The target is a ribosomal protein eL8/eL30/eS12/Gadd45 domain-containing protein from the Terrabacteria group.

Target sequence: MNKGALGLAYAARKVVIGQEEVVKALQKKQLHLVLLATDASDNTTKKIKDKTNTYQIQLIHTHTSLDISSAIGKKNIKVIGIKDKGFSMMLK

Starting binder sequence: SEEELSPEEVFEEYMRRREGRGIRREDLVDLAVYLIFALLEDEEIRMSIEEIRRRFKRLIKRFSPRLYRLADEVFEEALREYEEIIEEEENQ

In silico complex, binder last:
Amino acid sequence: MNKGALGLAYAARKVVIGQEEVVKALQKKQLHLVLLATDASDNTTKKIKDKTNTYQIQLIHTHTSLDISSAIGKKNIKVIGIKDKGFSMMLK
Amino acid sequence: SEEELSPEEVFEEYMRRREGRGIRREDLVDLAVYLIFALLEDEEIRMSIEEIRRRFKRLIKRFSPRLYRLADEVFEEALREYEEIIEEEENQ
């Protein structure tokens, strides 16, 4: 994972953190990409997979919570959404 | 709300968050890739690659002067990474 790009996206205020906020942002069509931790709970994983499919937003589900969280200086982040097309392309 | 950080403000915010932890060469590559996406592809700005390079070098000089000698090498690496990302997107 390009942790540097994720850290930049966070600094630029172009990310949305957490299941509830990501679902709200999907509903508002504000996201270009969602990262879902491989170690997220089954319930979170199912909901995020269902919602990203519904809104036709690309989902990356290959990184751990540790990888995602450390990139932005946080802990226990399971879901993060990307609001910027350029950052989303860097993170694919 | 429309909170849009300029490319320089994004650089500043990222550097501020990294204060005391050190700036790695890889961080500068990611910043350069971001600047290329932000400034080259904007249909209203359409800044040339050489103008983007000059802006990148100015930011390094201001915020990471010890790394200024690496600026051109880092920028060339970032340009290659940008081109790979764009080619990969076009082939999907």

All structures and binding outcomes described here are computed predictions, not laboratory measurements.

## Mutant 1

Is there any binding penalty from changing the binder's Val33 to Pro and Glu89 to Asp?

Result: Yes, a large predicted penalty. In the starting binder, Val33 rests against target Met90, while Glu89 touches target Met89 and forms a salt bridge with target Lys92. The mutant cannot be placed reliably on the target. Proline may disrupt the binder's second helix, and the shorter Asp may lack reach, but their effects cannot be separated.

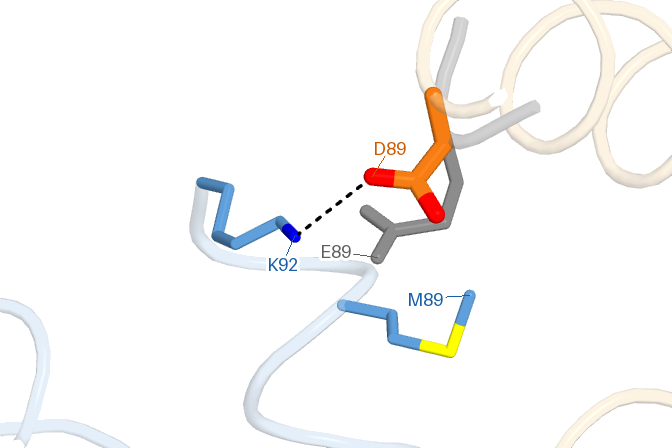
Binder Glu89 to Asp, with the old side chain gray, the new one orange, and target Met89 and Lys92 blue. Dashes in these pictures mark polar contacts in a single prediction; the discussion ignores those that don't recur across predictions.

## Mutant 2

Is the Asp30 to Asn mutant a stronger binder than the parent sequence, the best design so far?

Result: Yes, it is predicted to be far stronger, and it becomes the parent sequence. Both side chains hydrogen-bond from the second helix to target Asn2, so the contacts alone do not explain the gain. A neutral amide may be easier to bury here than a charged carboxylate.

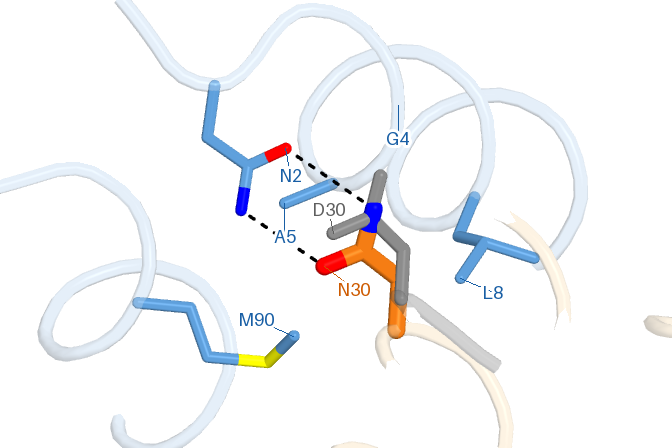
Binder Asp30 to Asn, with target Asn2, Ala5 and Met90.

## Mutant 3

Is binding better after changing binder Glu3 to Tyr, or not?

Result: It is not; predicted binding is worse. Glu3, in a loop, forms a salt bridge with target Arg13. Tyr still lies against that arginine, but its neutral ring probably cannot make up for the lost charge attraction.

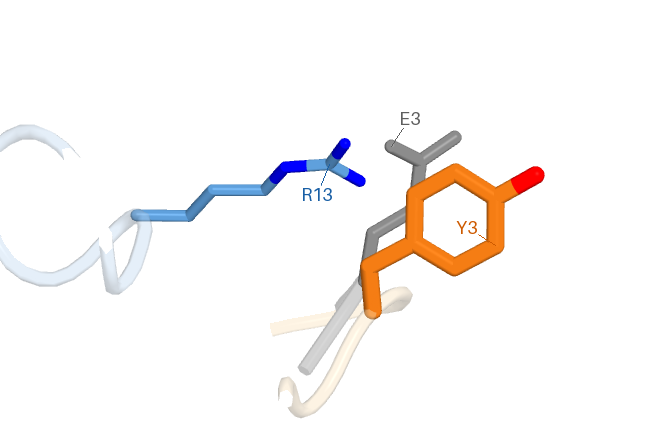
Binder Glu3 to Tyr, with target Arg13.

## Mutant 4

Does changing binder Tyr34 to Leu carry a binding penalty?

Result: Yes, a heavy computed penalty. Either residue reaches from the second helix to target Phe87, and binder Asn30 even gains contact with target Met90. The smaller Leu probably fits against the target's Phe87 less fully than an aromatic ring does.

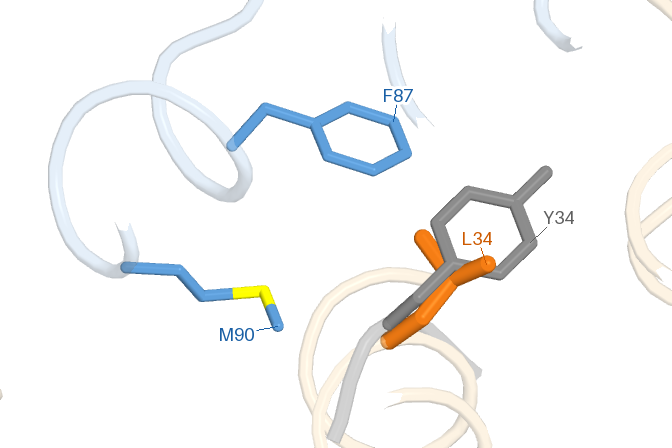
Binder Tyr34 to Leu, with target Phe87 and Met90.

## Mutant 5

Is the mutant with Asn30 to Asp and Ile60 to Val a stronger binder than the parent sequence?

Result: No, it is predicted to be weaker. Asp30 keeps the hydrogen bond to target Asn2 and meets target Met90, which binder Ile85 no longer touches. Position 60, in the third helix, has no lasting target contact either way. The restored negative charge is the likelier cause, though this pair does not isolate it.

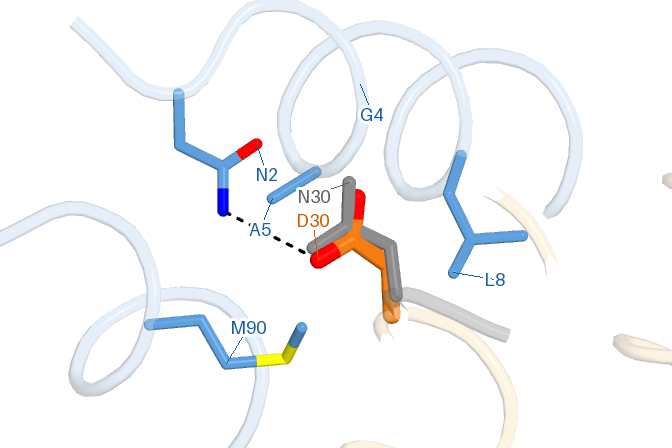
Binder Asn30 to Asp, with target Asn2, Ala5 and Met90.

## Mutant 6

Is binding better after changing binder Glu3 to Tyr and Asn30 to Trp, or not?

Result: No, modelled binding is far worse. Tyr3 only grazes target Arg13, where Glu made a salt bridge. Trp30 lies against target Asn2 and Met90 without the hydrogen bond to Asn2. Either lost polar interaction could contribute.

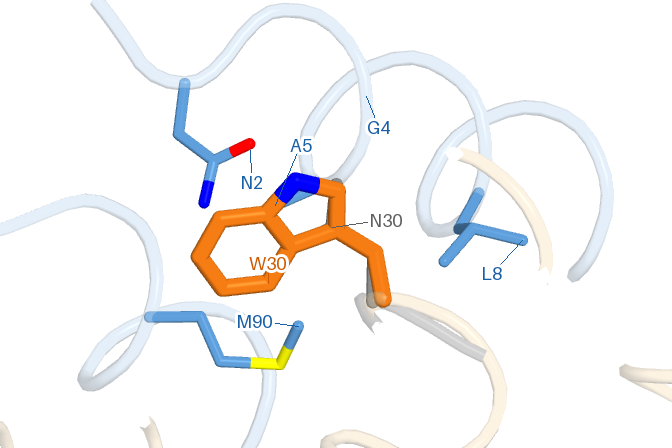
Binder Asn30 to Trp, with target Asn2, Ala5 and Met90.

## Mutant 7

Is there any binding penalty from changing binder Asn30 to Lys?

Result: Yes, a large one is predicted. Lys touches target Asn2 and Met90 but gives up the hydrogen bond to Asn2. Its long, positively charged side chain seems poorly suited to the place a compact amide fills.

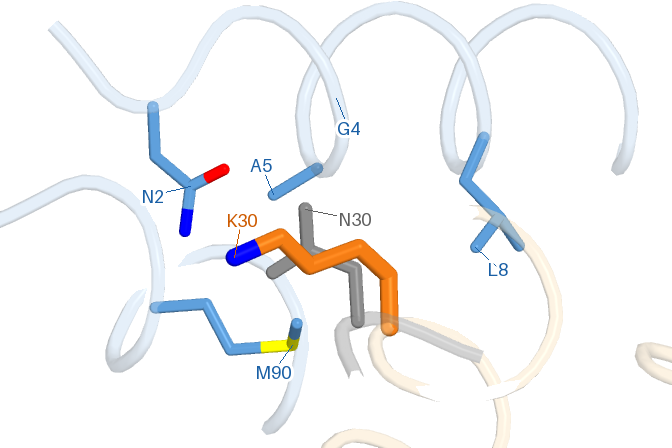
Binder Asn30 to Lys, with target Asn2, Ala5 and Met90.

## Mutant 8

Is the Phe37 to His mutant a stronger binder than the parent sequence?

Result: No, it is computed to be much weaker. Phe37, on the second helix, covers target Gly86, Met89 and Met90. His loses touch with target Met89, and binder Ile85 with target Met90. A smaller, more polar ring is probably a poor match for this greasy patch.

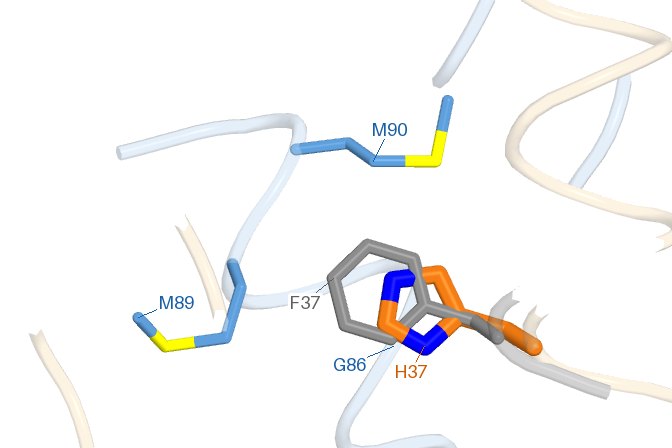
Binder Phe37 to His, with target Gly86, Met89 and Met90.

## Mutant 9

Is binding better after changing binder Leu5 to Trp and Asn30 to Ile, or not?

Result: It is not; the prediction is far worse. In its loop, Trp5 meets target Ala12 and Arg13 as Leu does. Ile30 sits against target Gly4 and Ala5, but its side chain cannot hydrogen-bond to target Asn2. That loss is a plausible cause, although the bulk of Trp5 may also matter.

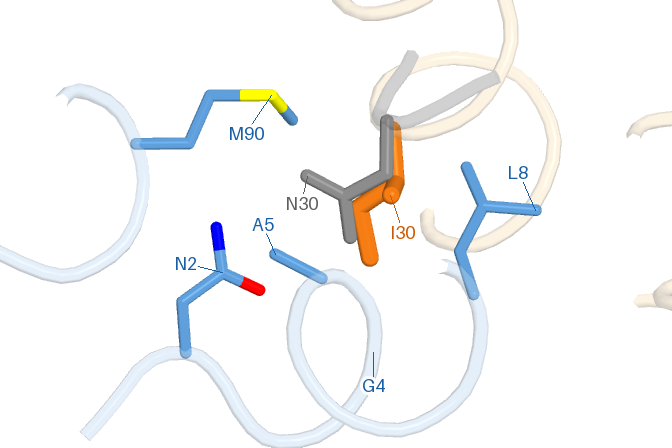
Binder Asn30 to Ile, with target Asn2, Gly4 and Ala5.

## Mutant 10

Is there any binding penalty from changing binder Val10 to Ala?

Result: None; it is a predicted bonus, and Ala10 joins Asn30 in the parent sequence. This first-helix position still touches target Ala12. Elsewhere, binder Asn30 gains contact with target Ala5, and binder Tyr34 with target Leu8. The smaller side chain may let the binder settle closer to that target helix.

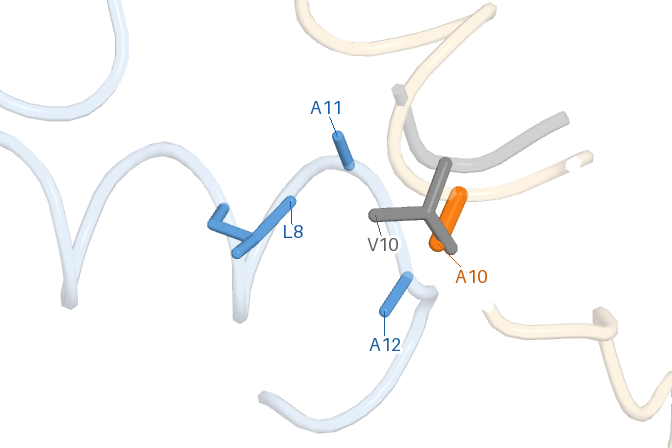
Binder Val10 to Ala, with target Leu8, Ala11 and Ala12.

## Mutant 11

Does Asn30 to Asp, on its own, give a stronger binder than the new parent sequence?

Result: No, predicted binding is far weaker. Asn30 hydrogen-bonds to target Asn2 and nestles against target Ala5 and Met90. Asp loses the bond and only brushes these residues and target Gly4 and Leu8. Since Asp and Asn are nearly the same size, charge is the likely problem.

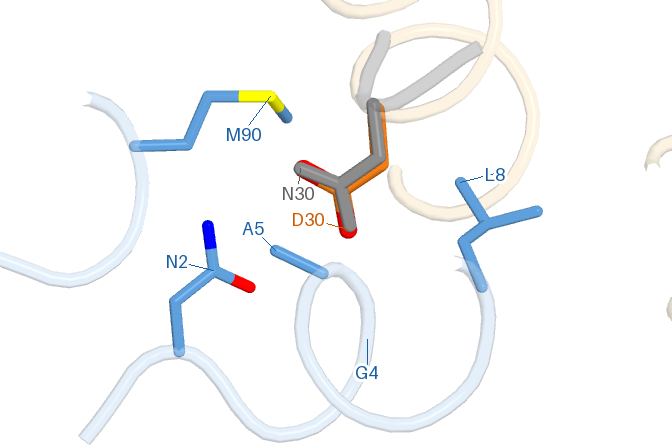
Binder Asn30 to Asp, with target Asn2, Gly4, Ala5, Leu8 and Met90.

## Mutant 12

Is binding better after changing binder Asn30 to Ala, or not?

Result: No, it is expected to be much worse. Ala loses the hydrogen bond and hardly reaches target Asn2, Ala5, Leu8 or Met90. Being uncharged is apparently not enough without the amide's reach and polarity.

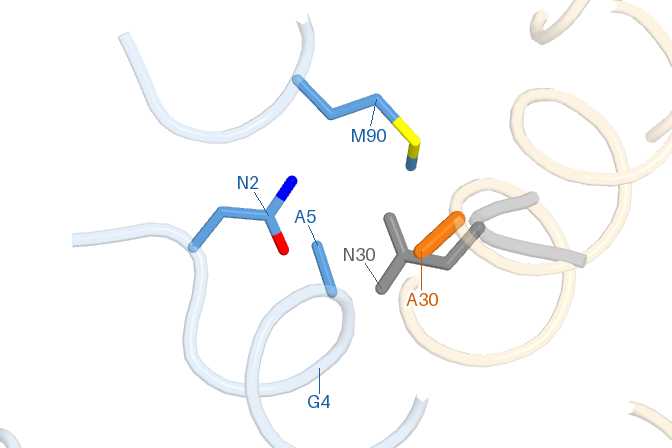
Binder Asn30 to Ala, with target Asn2, Ala5 and Met90.

## Mutant 13

Does changing binder Glu89 to Ile carry a binding penalty?

Result: Yes, a penalty is predicted. On the fourth helix, Ile keeps the contact with target Met89 but cannot form Glu's salt bridge to target Lys92. Binder Ile85 also loses contact with target Met90. Both losses may contribute.

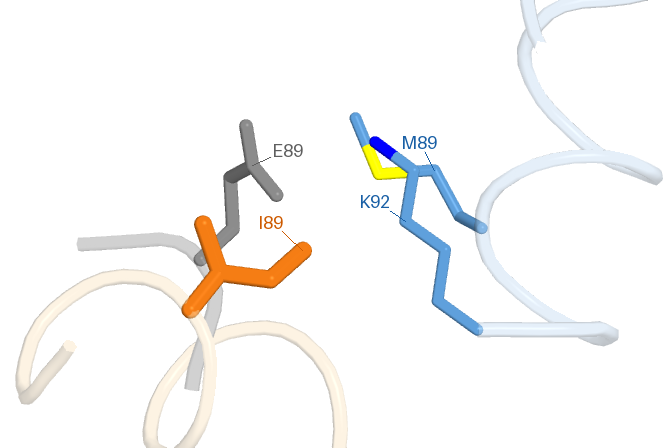
Binder Glu89 to Ile, with target Met89 and Lys92.

## Mutant 14

Is the mutant with Glu3 to Asp and Glu89 to Ser a stronger binder than the parent sequence?

Result: No, it is predicted to be roughly equivalent, and neither mutation is kept. The salt bridges to target Arg13 and Lys92 disappear, leaving Asp3 faintly touching target Arg13 and Ser89 skimming target Met89. The bridges thus seem dispensable. The earlier penalties from Tyr3 and Ile89 may owe more to their bulky, hydrophobic character than to lost charge.

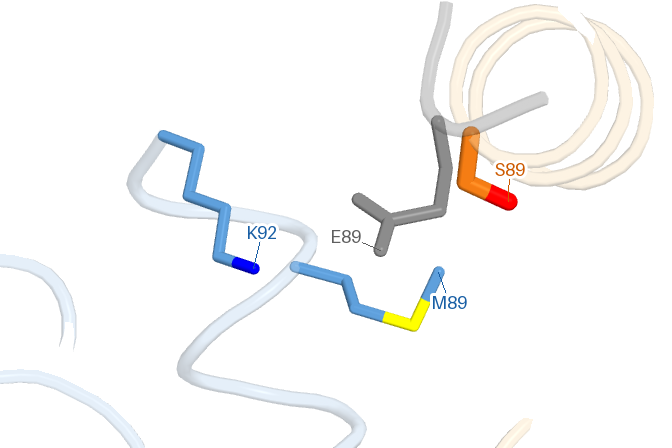
Binder Glu89 to Ser, with target Met89 and Lys92.

## Mutant 15

Is binding better after changing only binder Asn30 to Trp, or not?

Result: It is not; computed binding is far worse. Trp leans on target Asn2 and Met90 but loses the hydrogen bond and the contact with target Ala5. Binder Leu31 gains contact with target Leu8, apparently too little to compensate.

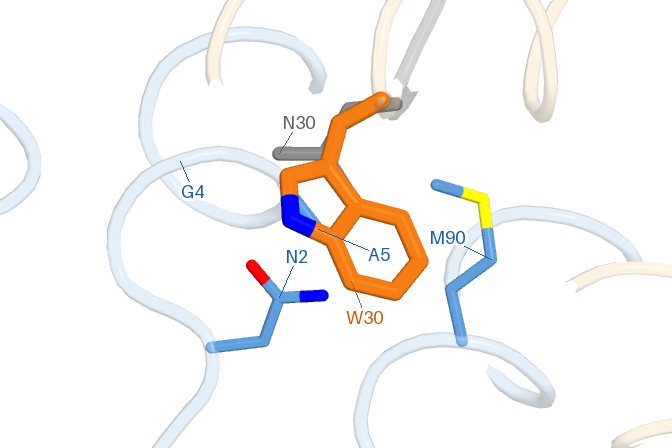
Binder Asn30 to Trp, with target Asn2, Gly4, Ala5 and Met90.

## Mutant 16

Is there any binding penalty from changing binder Arg24 to Leu?

Result: Essentially none is predicted, and no bonus either, so the parent sequence stays. Arg24, in a loop, only skims target Gly4, and Leu makes no lasting contact. This position seems to contribute little to the interface.

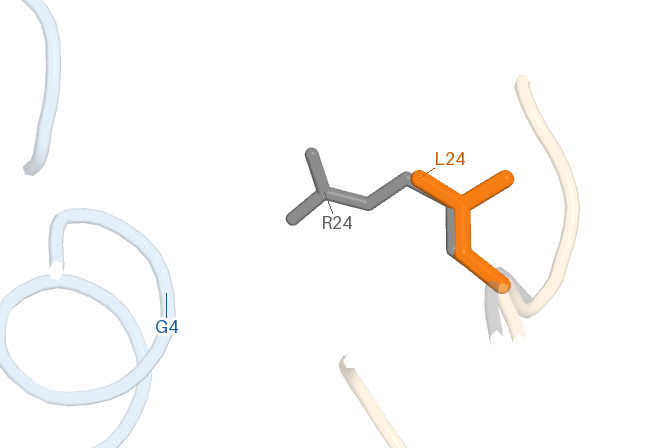
Binder Arg24 to Leu, with target Gly4.

## Mutant 17

Is the Asn30 to His mutant a stronger binder than the parent sequence?

Result: No, it is modelled as far weaker. His keeps the hydrogen bond to target Asn2 and the contact with target Met90, but meets target Gly4 instead of Ala5. The hydrogen bond alone therefore seems insufficient, and the ring may be the wrong size or shape.

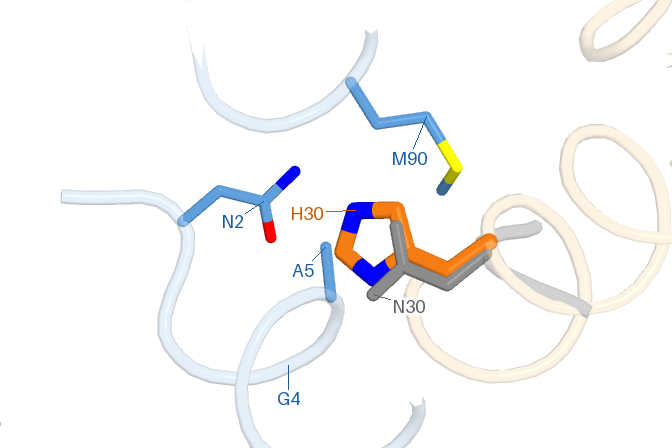
Binder Asn30 to His, with target Asn2, Gly4, Ala5 and Met90.

## Mutant 18

Is binding better after changing binder Glu13 to Arg and Ile85 to Leu, or not?

Result: Yes, predicted binding is better, and both mutations are kept. On the first helix, binder Arg13 retains Glu's contact with target Ala11 and adds a hydrogen bond to its backbone. It also lies against the target's own Arg13, bringing like charges close. On the fourth helix, Leu85 touches target Met89 and Met90 as Ile does. The new bond may outweigh the repulsion, or Leu may fit better; neither mutation is tested alone.

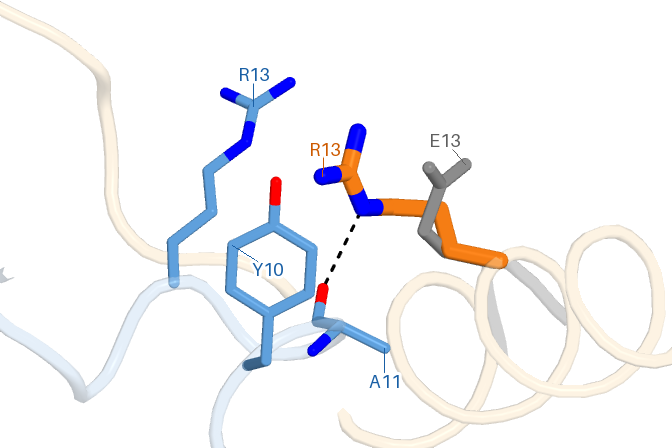
Binder Glu13 to Arg, with target Tyr10, Ala11 and Arg13.

## What does this target want from a binder?

The best design overall carries Val10 to Ala, Glu13 to Arg, Asp30 to Asn and Ile85 to Leu. Its interface is confidently modelled, and it is predicted to bind far better than the starting binder.

Final binder sequence: SEEELSPEEAFERYMRRREGRGIRREDLVNLAVYLIFALLEDEEIRMSIEEIRRRFKRLIKRFSPRLYRLADEVFEEALREYEELIEEEENQ

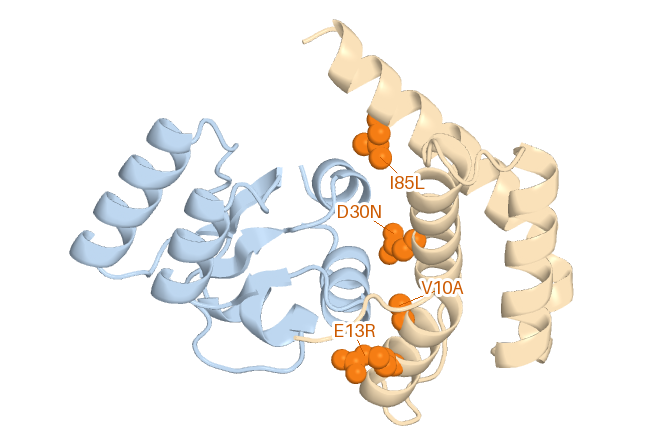
The final complex, with the target pale blue, the binder pale orange and side chains that differ from the start as orange spheres.

The predictions most clearly favor a compact, neutral amide at binder position 30, hydrogen-bonded to target Asn2 and fitted against target Ala5 and Met90. Asp, Lys, Ala, Trp and His all fare much worse, as does a double mutant containing Ile.

They also favor large aromatic residues on the second helix: Tyr34 against target Leu8 and Phe87, and Phe37 over target Gly86, Met89 and Met90. Binder Val33 and Leu85 add hydrophobic cover to this methionine patch. Leu34 and His37 are disfavored, and proline within this helix is probably best avoided.

On the first helix, the predictions prefer Ala to Val at position 10, facing target Ala12, and favor binder Arg13 when it comes with Leu85. Binder Tyr14 meets target Gly7 and Leu8, while binder Arg17 meets target Tyr10 and hydrogen-bonds to the backbone of target Ile72, though neither position is varied.

At binder positions 3 and 89, the predictions accept Glu or, tested together, the smaller polar Asp and Ser, and disfavor the more hydrophobic Tyr3 and Ile89.